# Designing a minibinder for a cyclic nucleotide-binding domain

The target is a cyclic nucleotide-binding domain-containing protein from an Ignavibacteria bacterium, possibly just one domain of it. The site spans several strands, neighboring loops and the edge of a helix.

Target sequence: MKEENNNIQVRSSLWSNIFKAESDEQKILDLLRKFPAFADLKKRELKMIRKIVHVREYLPNEIIFYEGDPGVSMFIIESGKVEISHTFKSGIKQELALLFAGDFMGEFSAIVEGFRTATATALTNTRLLIIFRPDLLELINREPSLGVKILLGFSKIFVEKLRNLNRDYLNLYELLHIEKQIEK

Starting 72-residue minibinder: SELRRRLRRALRRYLDGNIRISPRRIRALSDVYKEFYGRPPKPNPSLAFEFGYALISSDDDGYVERFIRILA

Computed backbone of the complex, before any changes:
Amino acid sequence: MKEENNNIQVRSSLWSNIFKAESDEQKILDLLRKFPAFADLKKRELKMIRKIVHVREYLPNEIIFYEGDPGVSMFIIESGKVEISHTFKSGIKQELALLFAGDFMGEFSAIVEGFRTATATALTNTRLLIIFRPDLLELINREPSLGVKILLGFSKIFVEKLRNLNRDYLNLYELLHIEKQIEK
Amino acid sequence: SELRRRLRRALRRYLDGNIRISPRRIRALSDVYKEFYGRPPKPNPSLAFEFGYALISSDDDGYVERFIRILA
């Protein structure tokens, strides 16, 4: 059955825009909850995070941040594709990772001051959720109960990354030992 | 501090609105960046936002105030 009258059709278009806006907000909240540091937040607490989130679009081949830049923000990918890369002194660029919707990057800069350890480039049209460290730290200070949950969540993320790095280091060490035995 | 709240508000206006940062202002911000970090910035479409928020984290009210004046 078609729309029953012209008033409904006009109001339907208005209501469709309102419902789309509410759906988009829920999608952002759902995406934020997927970030491990926010996974255990109450809905009200997650909405506090949402208030300090910015959404930005990047065009294909736009640099999001360069290796060596001072870091002040973290990113969660809503849609698109991001390349993480390193350029050696030789000039050779090495792809380190490809990131997609739901992935995150720059999290080291979310809590502690430092420099970017790799270059992030949008490979396609990409939408990013951005959280700036000063806003996050202000929220943590203002809401200590929320802040404890966030800091514990970040601690878990950093421990996991450290464990992965240690494993990768030991694997590399083992490969170098094997190479030395083969070369004699 | 009140300066950092003013800078945060200005940055959010540019982030959430359609306010464009003119090439002259970008050049002025790049000069402040060079003074602050000792080297010029690389081309970055987010320069104003990333650097502005980095200044909010700093202890130097002078740079915060200069950034605000450039955006005014």
């Amino acid at each position: 059955m078609k729309e029953e009258n012209n008033n409904i059709q006009v109001r339907s278009s208005l209501w469709s825009n309102i419902f789309k806006a509410e759906s988009d907000e829920q999608k952002i909240l759902d995406l934020l909850r997927k970030f491990p540091a926010f996974a255990d937040l109450k809905k009200r607490e997650l909405k506090m995070i949402r208030k300090i989130v910015h959404v930005r679009e990047y065009l294909p081949n736009e640099i999001i941040f360069y290796e060596g830049d001072p870091g002040v923000s973290m990113f969660i990918i809503e849609s698109g594709k991001v390349e993480i890369s390193h350029t050696f002194k030789s000039g050779i660029k090495q792809e380190l990772a490809l990131l997609f919707a739901g992935d995150f990057m720059g999290e080291f800069s979310a809590i502690v001051e430092g420099f970017r350890t790799a270059t992030a480039t949008a490979l396609t049209n990409t939408r990013l959720l951005i959280i700036f460290r000063p806003d996050l730290l202000e929220l943590i200070n203002r809401e200590p109960s929320l802040g404890v949950k966030i800091l514990l969540g970040f601690s878990k993320i950093f421990v996991e990354k450290l464990r992965n790095l240690n494993r990768d280091y030991l694997n590399l060490y083992e490969l170098l030992h094997i190479e030395k035995q083969i070369e004699k | 501090s009140e300066l950092r709240r003013r800078l945060r508000r200005a940055l959010r206006r540019y982030l959430d609105g359609n306010i464009r940062i003119s090439p002259r202002r970008i050049r002025a911000l790049s000069d402040v960046y060079k003074e602050f970090y000792g080297r010029p910035p690389k081309p970055n479409p987010s320069l104003a936002f990333e650097f502005g928020y980095a200044l909010i984290s700093s202890d130097d009210d002078g740079y915060v105030e200069r950034f605000i004046r450039i955006l005014a």

Every structure and binding outcome here is computed, and nothing has been measured. Each step makes replacements in the current lead, initially the starting binder, and is compared with it.

## 1. I19A

Let's talk about I19A, which is predicted to help binding. The binder's loop residue I19 has no steady target contact, whereas A19 hydrogen-bonds to target R56 through its backbone. The smaller side chain may let the loop settle closer. This becomes the current lead.

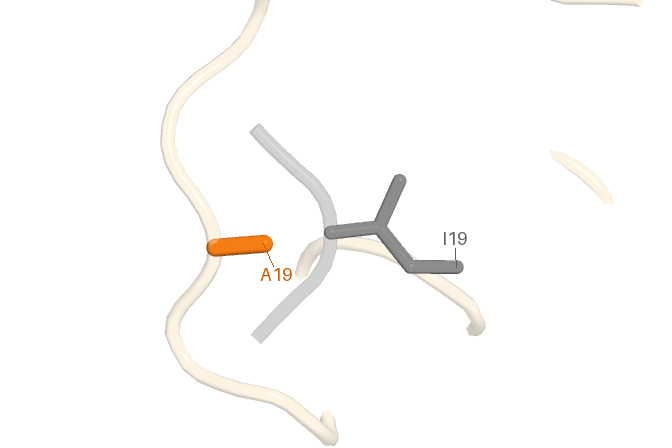
I19A, with the old binder overlaid on the new pose, old side chain gray and new orange; target residues, blue in other close-ups, are too distant to appear. In every panel, a dashed line is a polar contact in that particular model; a bond that most other predictions lack is treated as absent in the text.

## 2. R20K

With R20K, the complex is expected to form far less readily. Although near the like-charged target R56, loop residue R20 bonds to the target's E57 backbone and forms a salt bridge with its E62. Lysine keeps neither, and neighboring backbone bonds vanish, suggesting that arginine's branched hydrogen-bonding head matters beyond its charge.

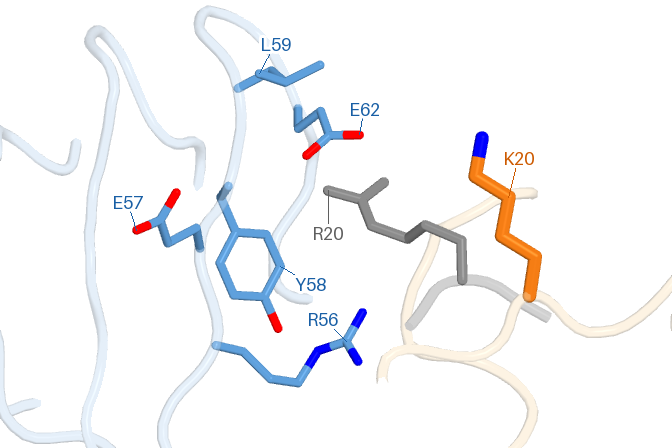
R20K near target R56, E57 and E62.

## 3. F49R

F49R gives a much looser predicted binder than the current lead. In helix 3, F49 rests against target R56 and F132; with arginine, no reliable pose emerges. A positive charge probably suits neither the arginine nor the aromatic ring opposite.

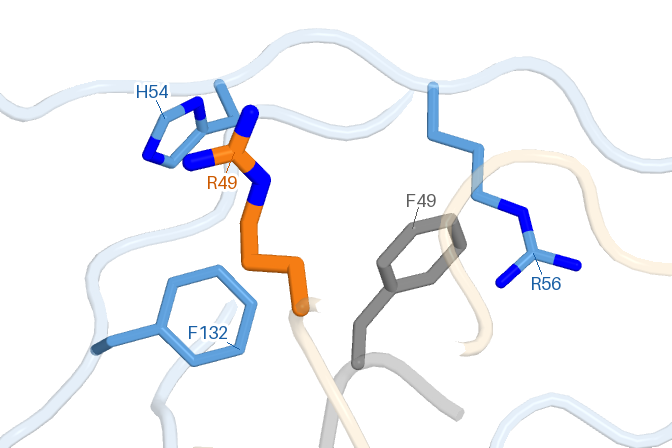
F49R with target H54, R56 and F132.

## 4. R12W + R39K + Y53S

Let's look at R12W + R39K + Y53S, which badly hurts predicted binding. In the current lead, R12 touches target H54, R39 bonds to the target's G68 backbone, and Y53 covers target F132 and P134 while hydrogen-bonding to D135. The variant cannot be placed confidently. Losing the tyrosine ring is a plausible cause, but it isn't tested alone.

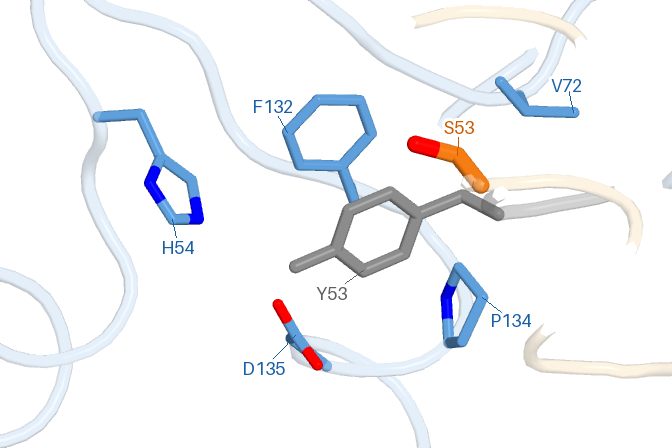
Y53S near target F132, P134 and D135.

## 5. K42R

If the binder takes K42R, the modelled complex forms more readily. Like lysine, this loop arginine lies against target Y66, but it also bonds to the target's E67 backbone and pairs with D69. Binder R39 gains a salt bridge to D69 too. Arginine's extra hydrogen-bond donors seem to suit this acidic loop, and K42R is carried forward.

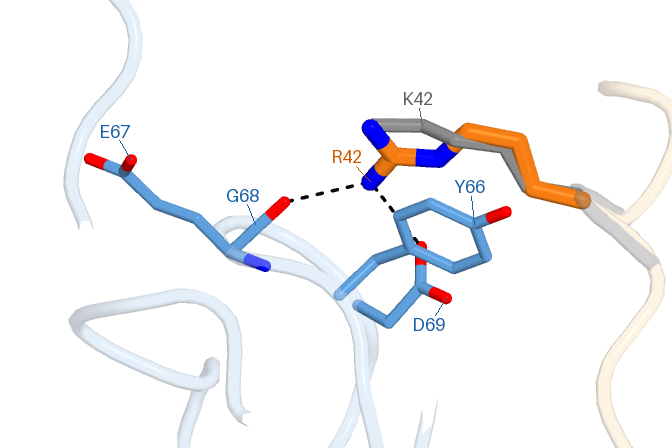
K42R beside target Y66, E67 and D69.

## 6. Y14F

Y14F yields a binder predicted to be about as tight as the current lead. The backbone bond from this helix 1 position to target R56 fades to a glancing contact, apparently at little cost. The current lead keeps tyrosine.

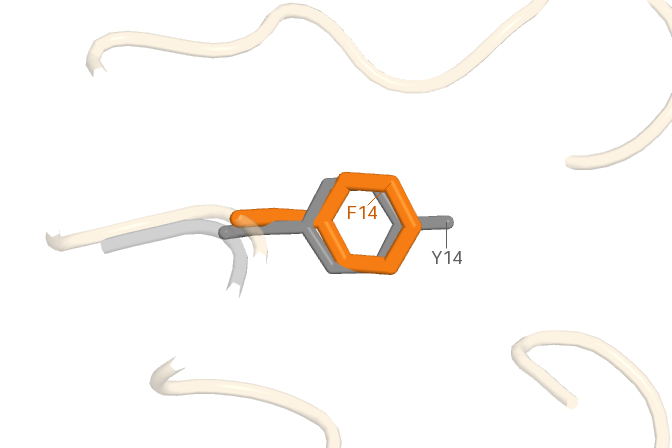
Y14F, with no target residue close enough to draw.

## 7. A28R + N44S + L47A

Consider A28R + N44S + L47A, which sharply weakens predicted binding. Loop residue N44 leans on target I63, but serine only grazes the area, and binder S46 loses its bond to the target's I64 backbone. Positions 28 and 47 have no steady target contact before or after, so any harm from them may come through the binder's own fold.

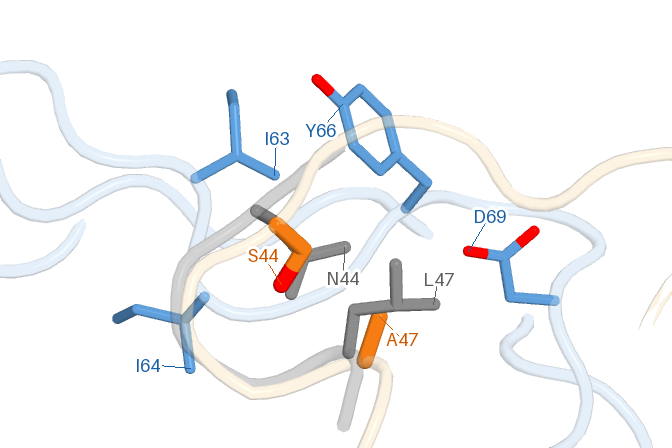
N44S and L47A near target I63, I64 and Y66.

## 8. Y14F + N44S + S57E

With Y14F + N44S + S57E, the complex should form more readily, according to the prediction. F14 retains the backbone bond to target R56, and S44 now hydrogen-bonds to the backbone of target I63 and I64. In helix 3, S57 only brushes target P134, whereas glutamate packs against it and pairs with target R133, despite the like-charged E113 nearby.

Binder R39 and I56 lose their respective contacts with target G68 and P134. All three replacements enter the current lead, with no way to apportion credit. Compared with step 7, N44S shows how much context can matter.

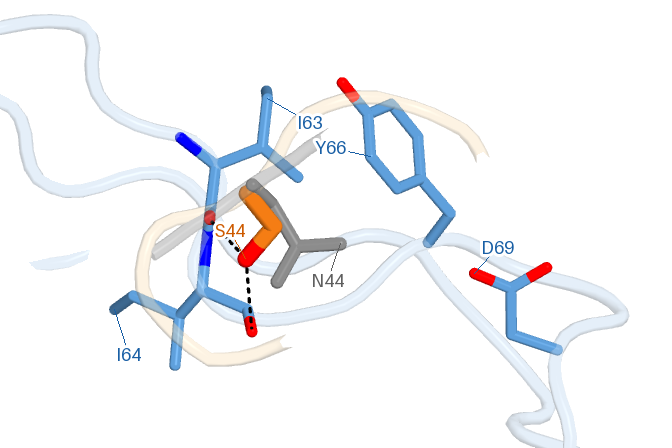
N44S beside target I63, I64 and Y66.

## 9. F14Y + S44A + E50D

F14Y + S44A + E50D makes a far looser binder in the model. Y14 keeps its backbone bond, but A44 lacks the hydroxyl and merely packs on target I63 and Y66. In helix 3, D50 retains glutamate's links to target S73 and R116 but loses V72, probably through shorter reach. The binder's salt bridges to target D69 also disappear.

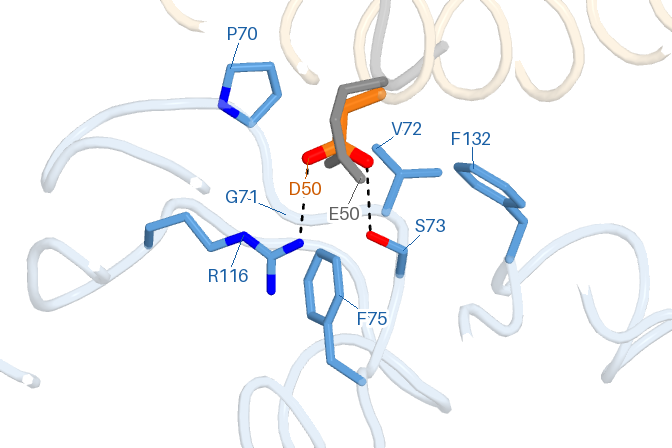
E50D with target V72, S73 and R116.

## 10. S46A + E50K + E57R

Let's talk about S46A + E50K + E57R, a large setback for predicted binding. A46 loses serine's bonds to target Y58 and I64. K50 abandons target R116 for D69, and R57 no longer pairs with target R133. The pose shifts, plausibly because both reversed charges would otherwise face arginines.

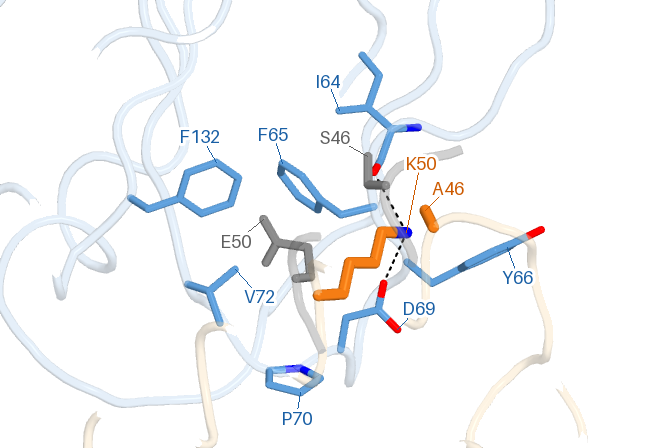
E50K and S46A near target I64, F65, D69 and V72.

## 11. A19E + R20Y + S44G

Given A19E + R20Y + S44G, the predicted complex forms much less readily. None of the new residues holds a steady target contact, so their predecessors' bonds to target R56, E57, E62, I63 and I64 are gone. As in step 2, removing R20 coincides with its neighbors letting go.

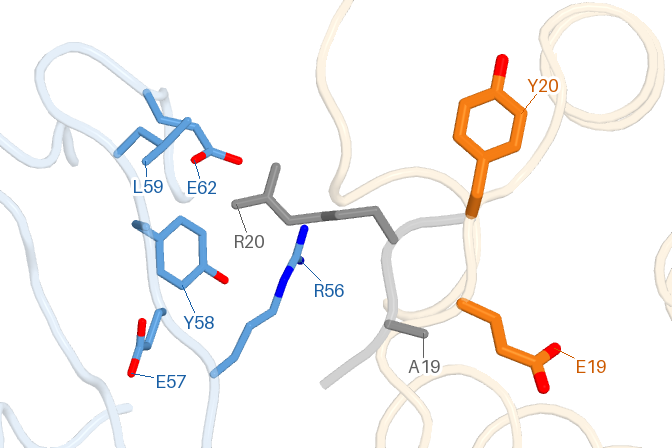
R20Y and A19E near target R56, E57 and E62.

## 12. N18W

N18W produces a binder computed to be much looser. Loop residue N18 hydrogen-bonds to the target's E57 backbone, while tryptophan finds no lasting partner. Binder F14 and A19 lose their bonds to target R56, and R20 its salt bridge, suggesting that the bulky ring disrupts the whole stretch.

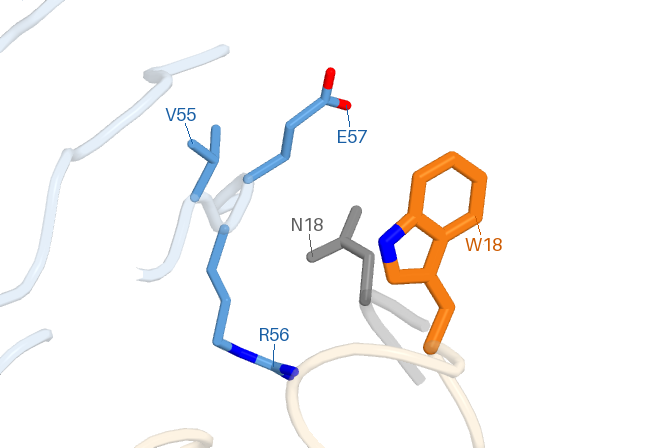
N18W near target V55, R56 and E57.

## 13. F14W

Next comes F14W, which greatly hurts modelled binding. The backbone bond to target R56 fades, but that also happens harmlessly in step 6. More telling may be the further losses, including binder N18's bond to target E57 and S44's to I63. Tryptophan may be too large where phenylalanine and tyrosine fit.

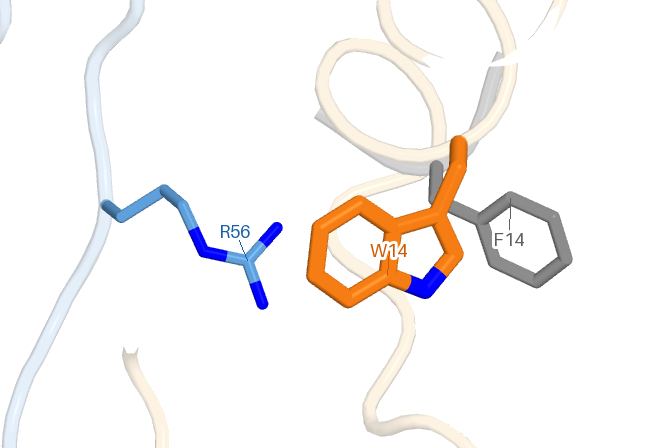
F14W with target R56.

## 14. P45L

If the binder undergoes P45L, complex formation is expected to suffer greatly. Proline, just before helix 3, sits against target Y58 and E62; leucine contacts Y58 and R56 instead. Binder S44 loses its bonds to the target backbone, so proline's rigidity probably helps position that neighbor.

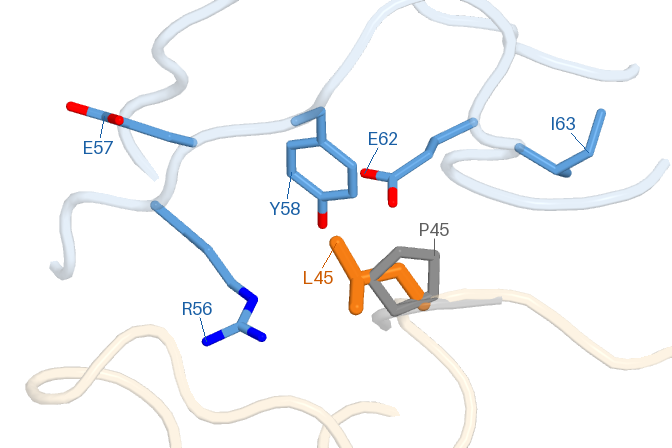
P45L near target R56, Y58 and E62.

## 15. N18Q + R20D + Y33W

N18Q + R20D + Y33W gives a far weaker predicted binder. Q18 bonds to the backbone of target V55 instead of E57. D20 pairs with target R56 but gives up E57 and E62, while W33 in helix 2 turns a light touch on target D69 and P70 into packing. These gains apparently cannot offset the losses, which include binder F14's and A19's backbone bonds.

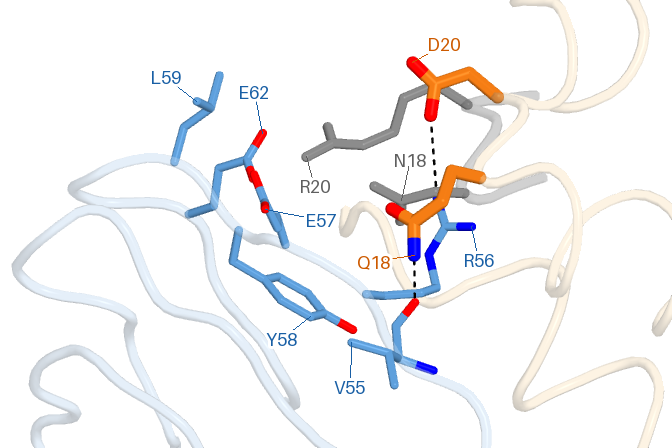
R20D and N18Q near target V55, R56, E57 and E62.

## 16. S46Y

Let's take S46Y, which is predicted to damage binding severely. At the start of helix 3, serine hydrogen-bonds to target Y58 and the I64 backbone. Tyrosine packs on target R56 and Y58 instead, the pose moves, and binder F14, N18 and A19 lose their bonds. There seems to be too little room for a ring.

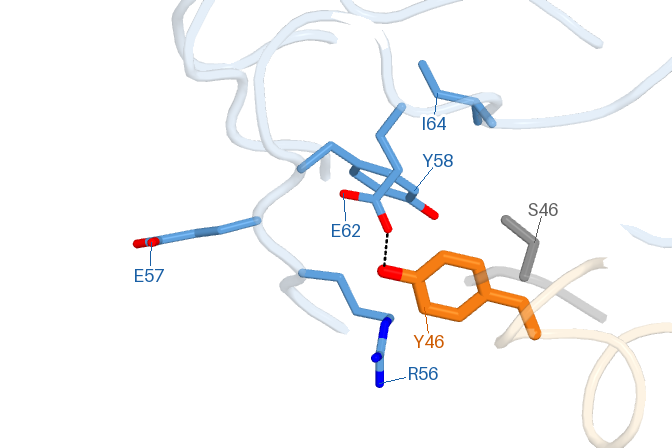
S46Y near target R56, Y58 and I64.

## 17. R42F + F49W + E50N

With R42F + F49W + E50N, the computed complex forms far less readily. F42 still lies on target Y66 but loses arginine's polar contacts. W49 extends its packing to target H54 and I130, while neutral N50 drops the links to target V72, S73 and R116. Extra packing seems a poor trade here, though no replacement is isolated.

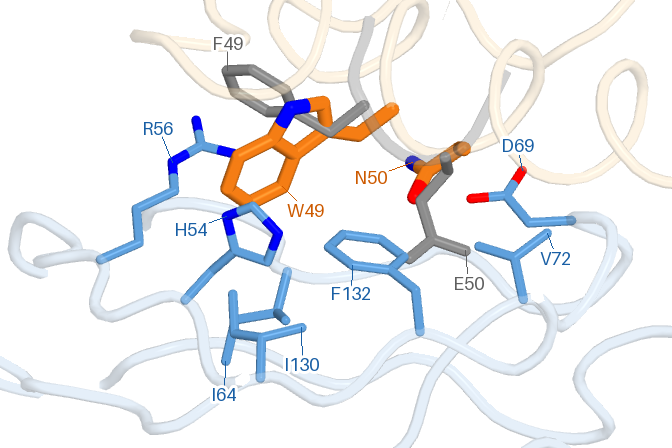
E50N and F49W with target H54, R56, V72, I130 and F132.

## 18. Y37W

Y37W leaves predicted binding about as tight as in the current lead. Either ring on helix 2 rests on target P70, and binder I56 regains contact with target P134 without clear benefit. Y37 stays.

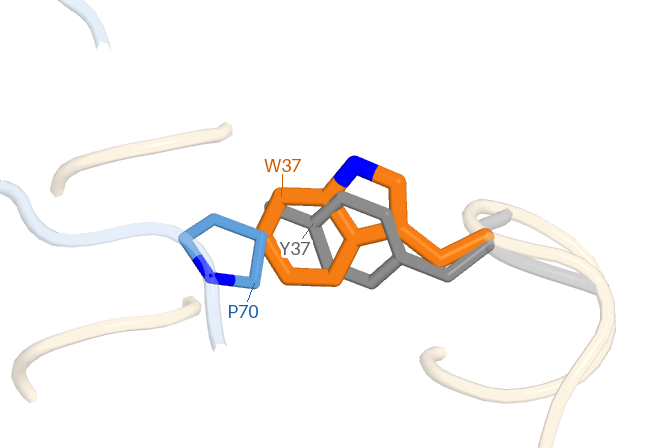
Y37W against target P70.

## What this target wants from a binder

The best design comes from step 8. It carries Y14F + I19A + K42R + N44S + S57E, has a confidently modelled interface, and is predicted to bind far better than the start.

Final sequence: SELRRRLRRALRRFLDGNARISPRRIRALSDVYKEFYGRPPRPSPSLAFEFGYALIESDDDGYVERFIRILA

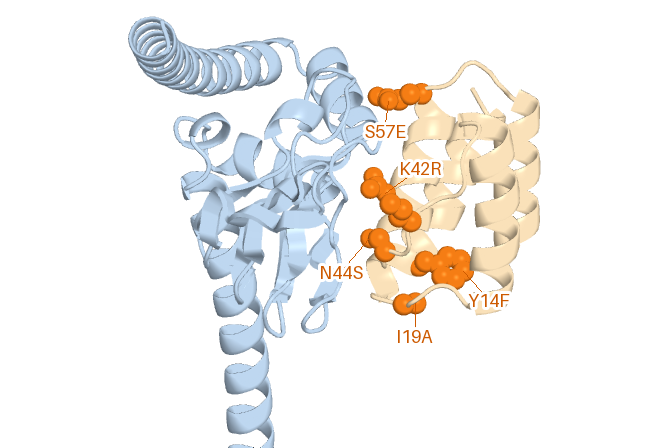
The final complex, with the target pale blue, the binder pale orange and side chains changed from the start as orange spheres.

Along the target's R56 to E62 stretch, the predictions favor binder N18, a small residue at 19 and arginine specifically at 20, supported by phenylalanine or tyrosine at 14. Along the target's I63 to D69 loop, they favor arginine at 42, proline at 45 and small hydroxyl side chains at 44 and 46.

On helix 3, the favored pattern is aromatic F49 and Y53 over target F132, with glutamates at 50 and 57 facing target R116 and R133. Support for binder positions 44, 50, 53 and 57 comes only from combined replacements.

The predictions argue against bulky replacements at binder positions 14, 18, 45 and 46, and against positive charge at 49 and probably 50 and 57. Position 37 tolerates a larger ring, but elsewhere added packing tends not to repay lost hydrogen bonds.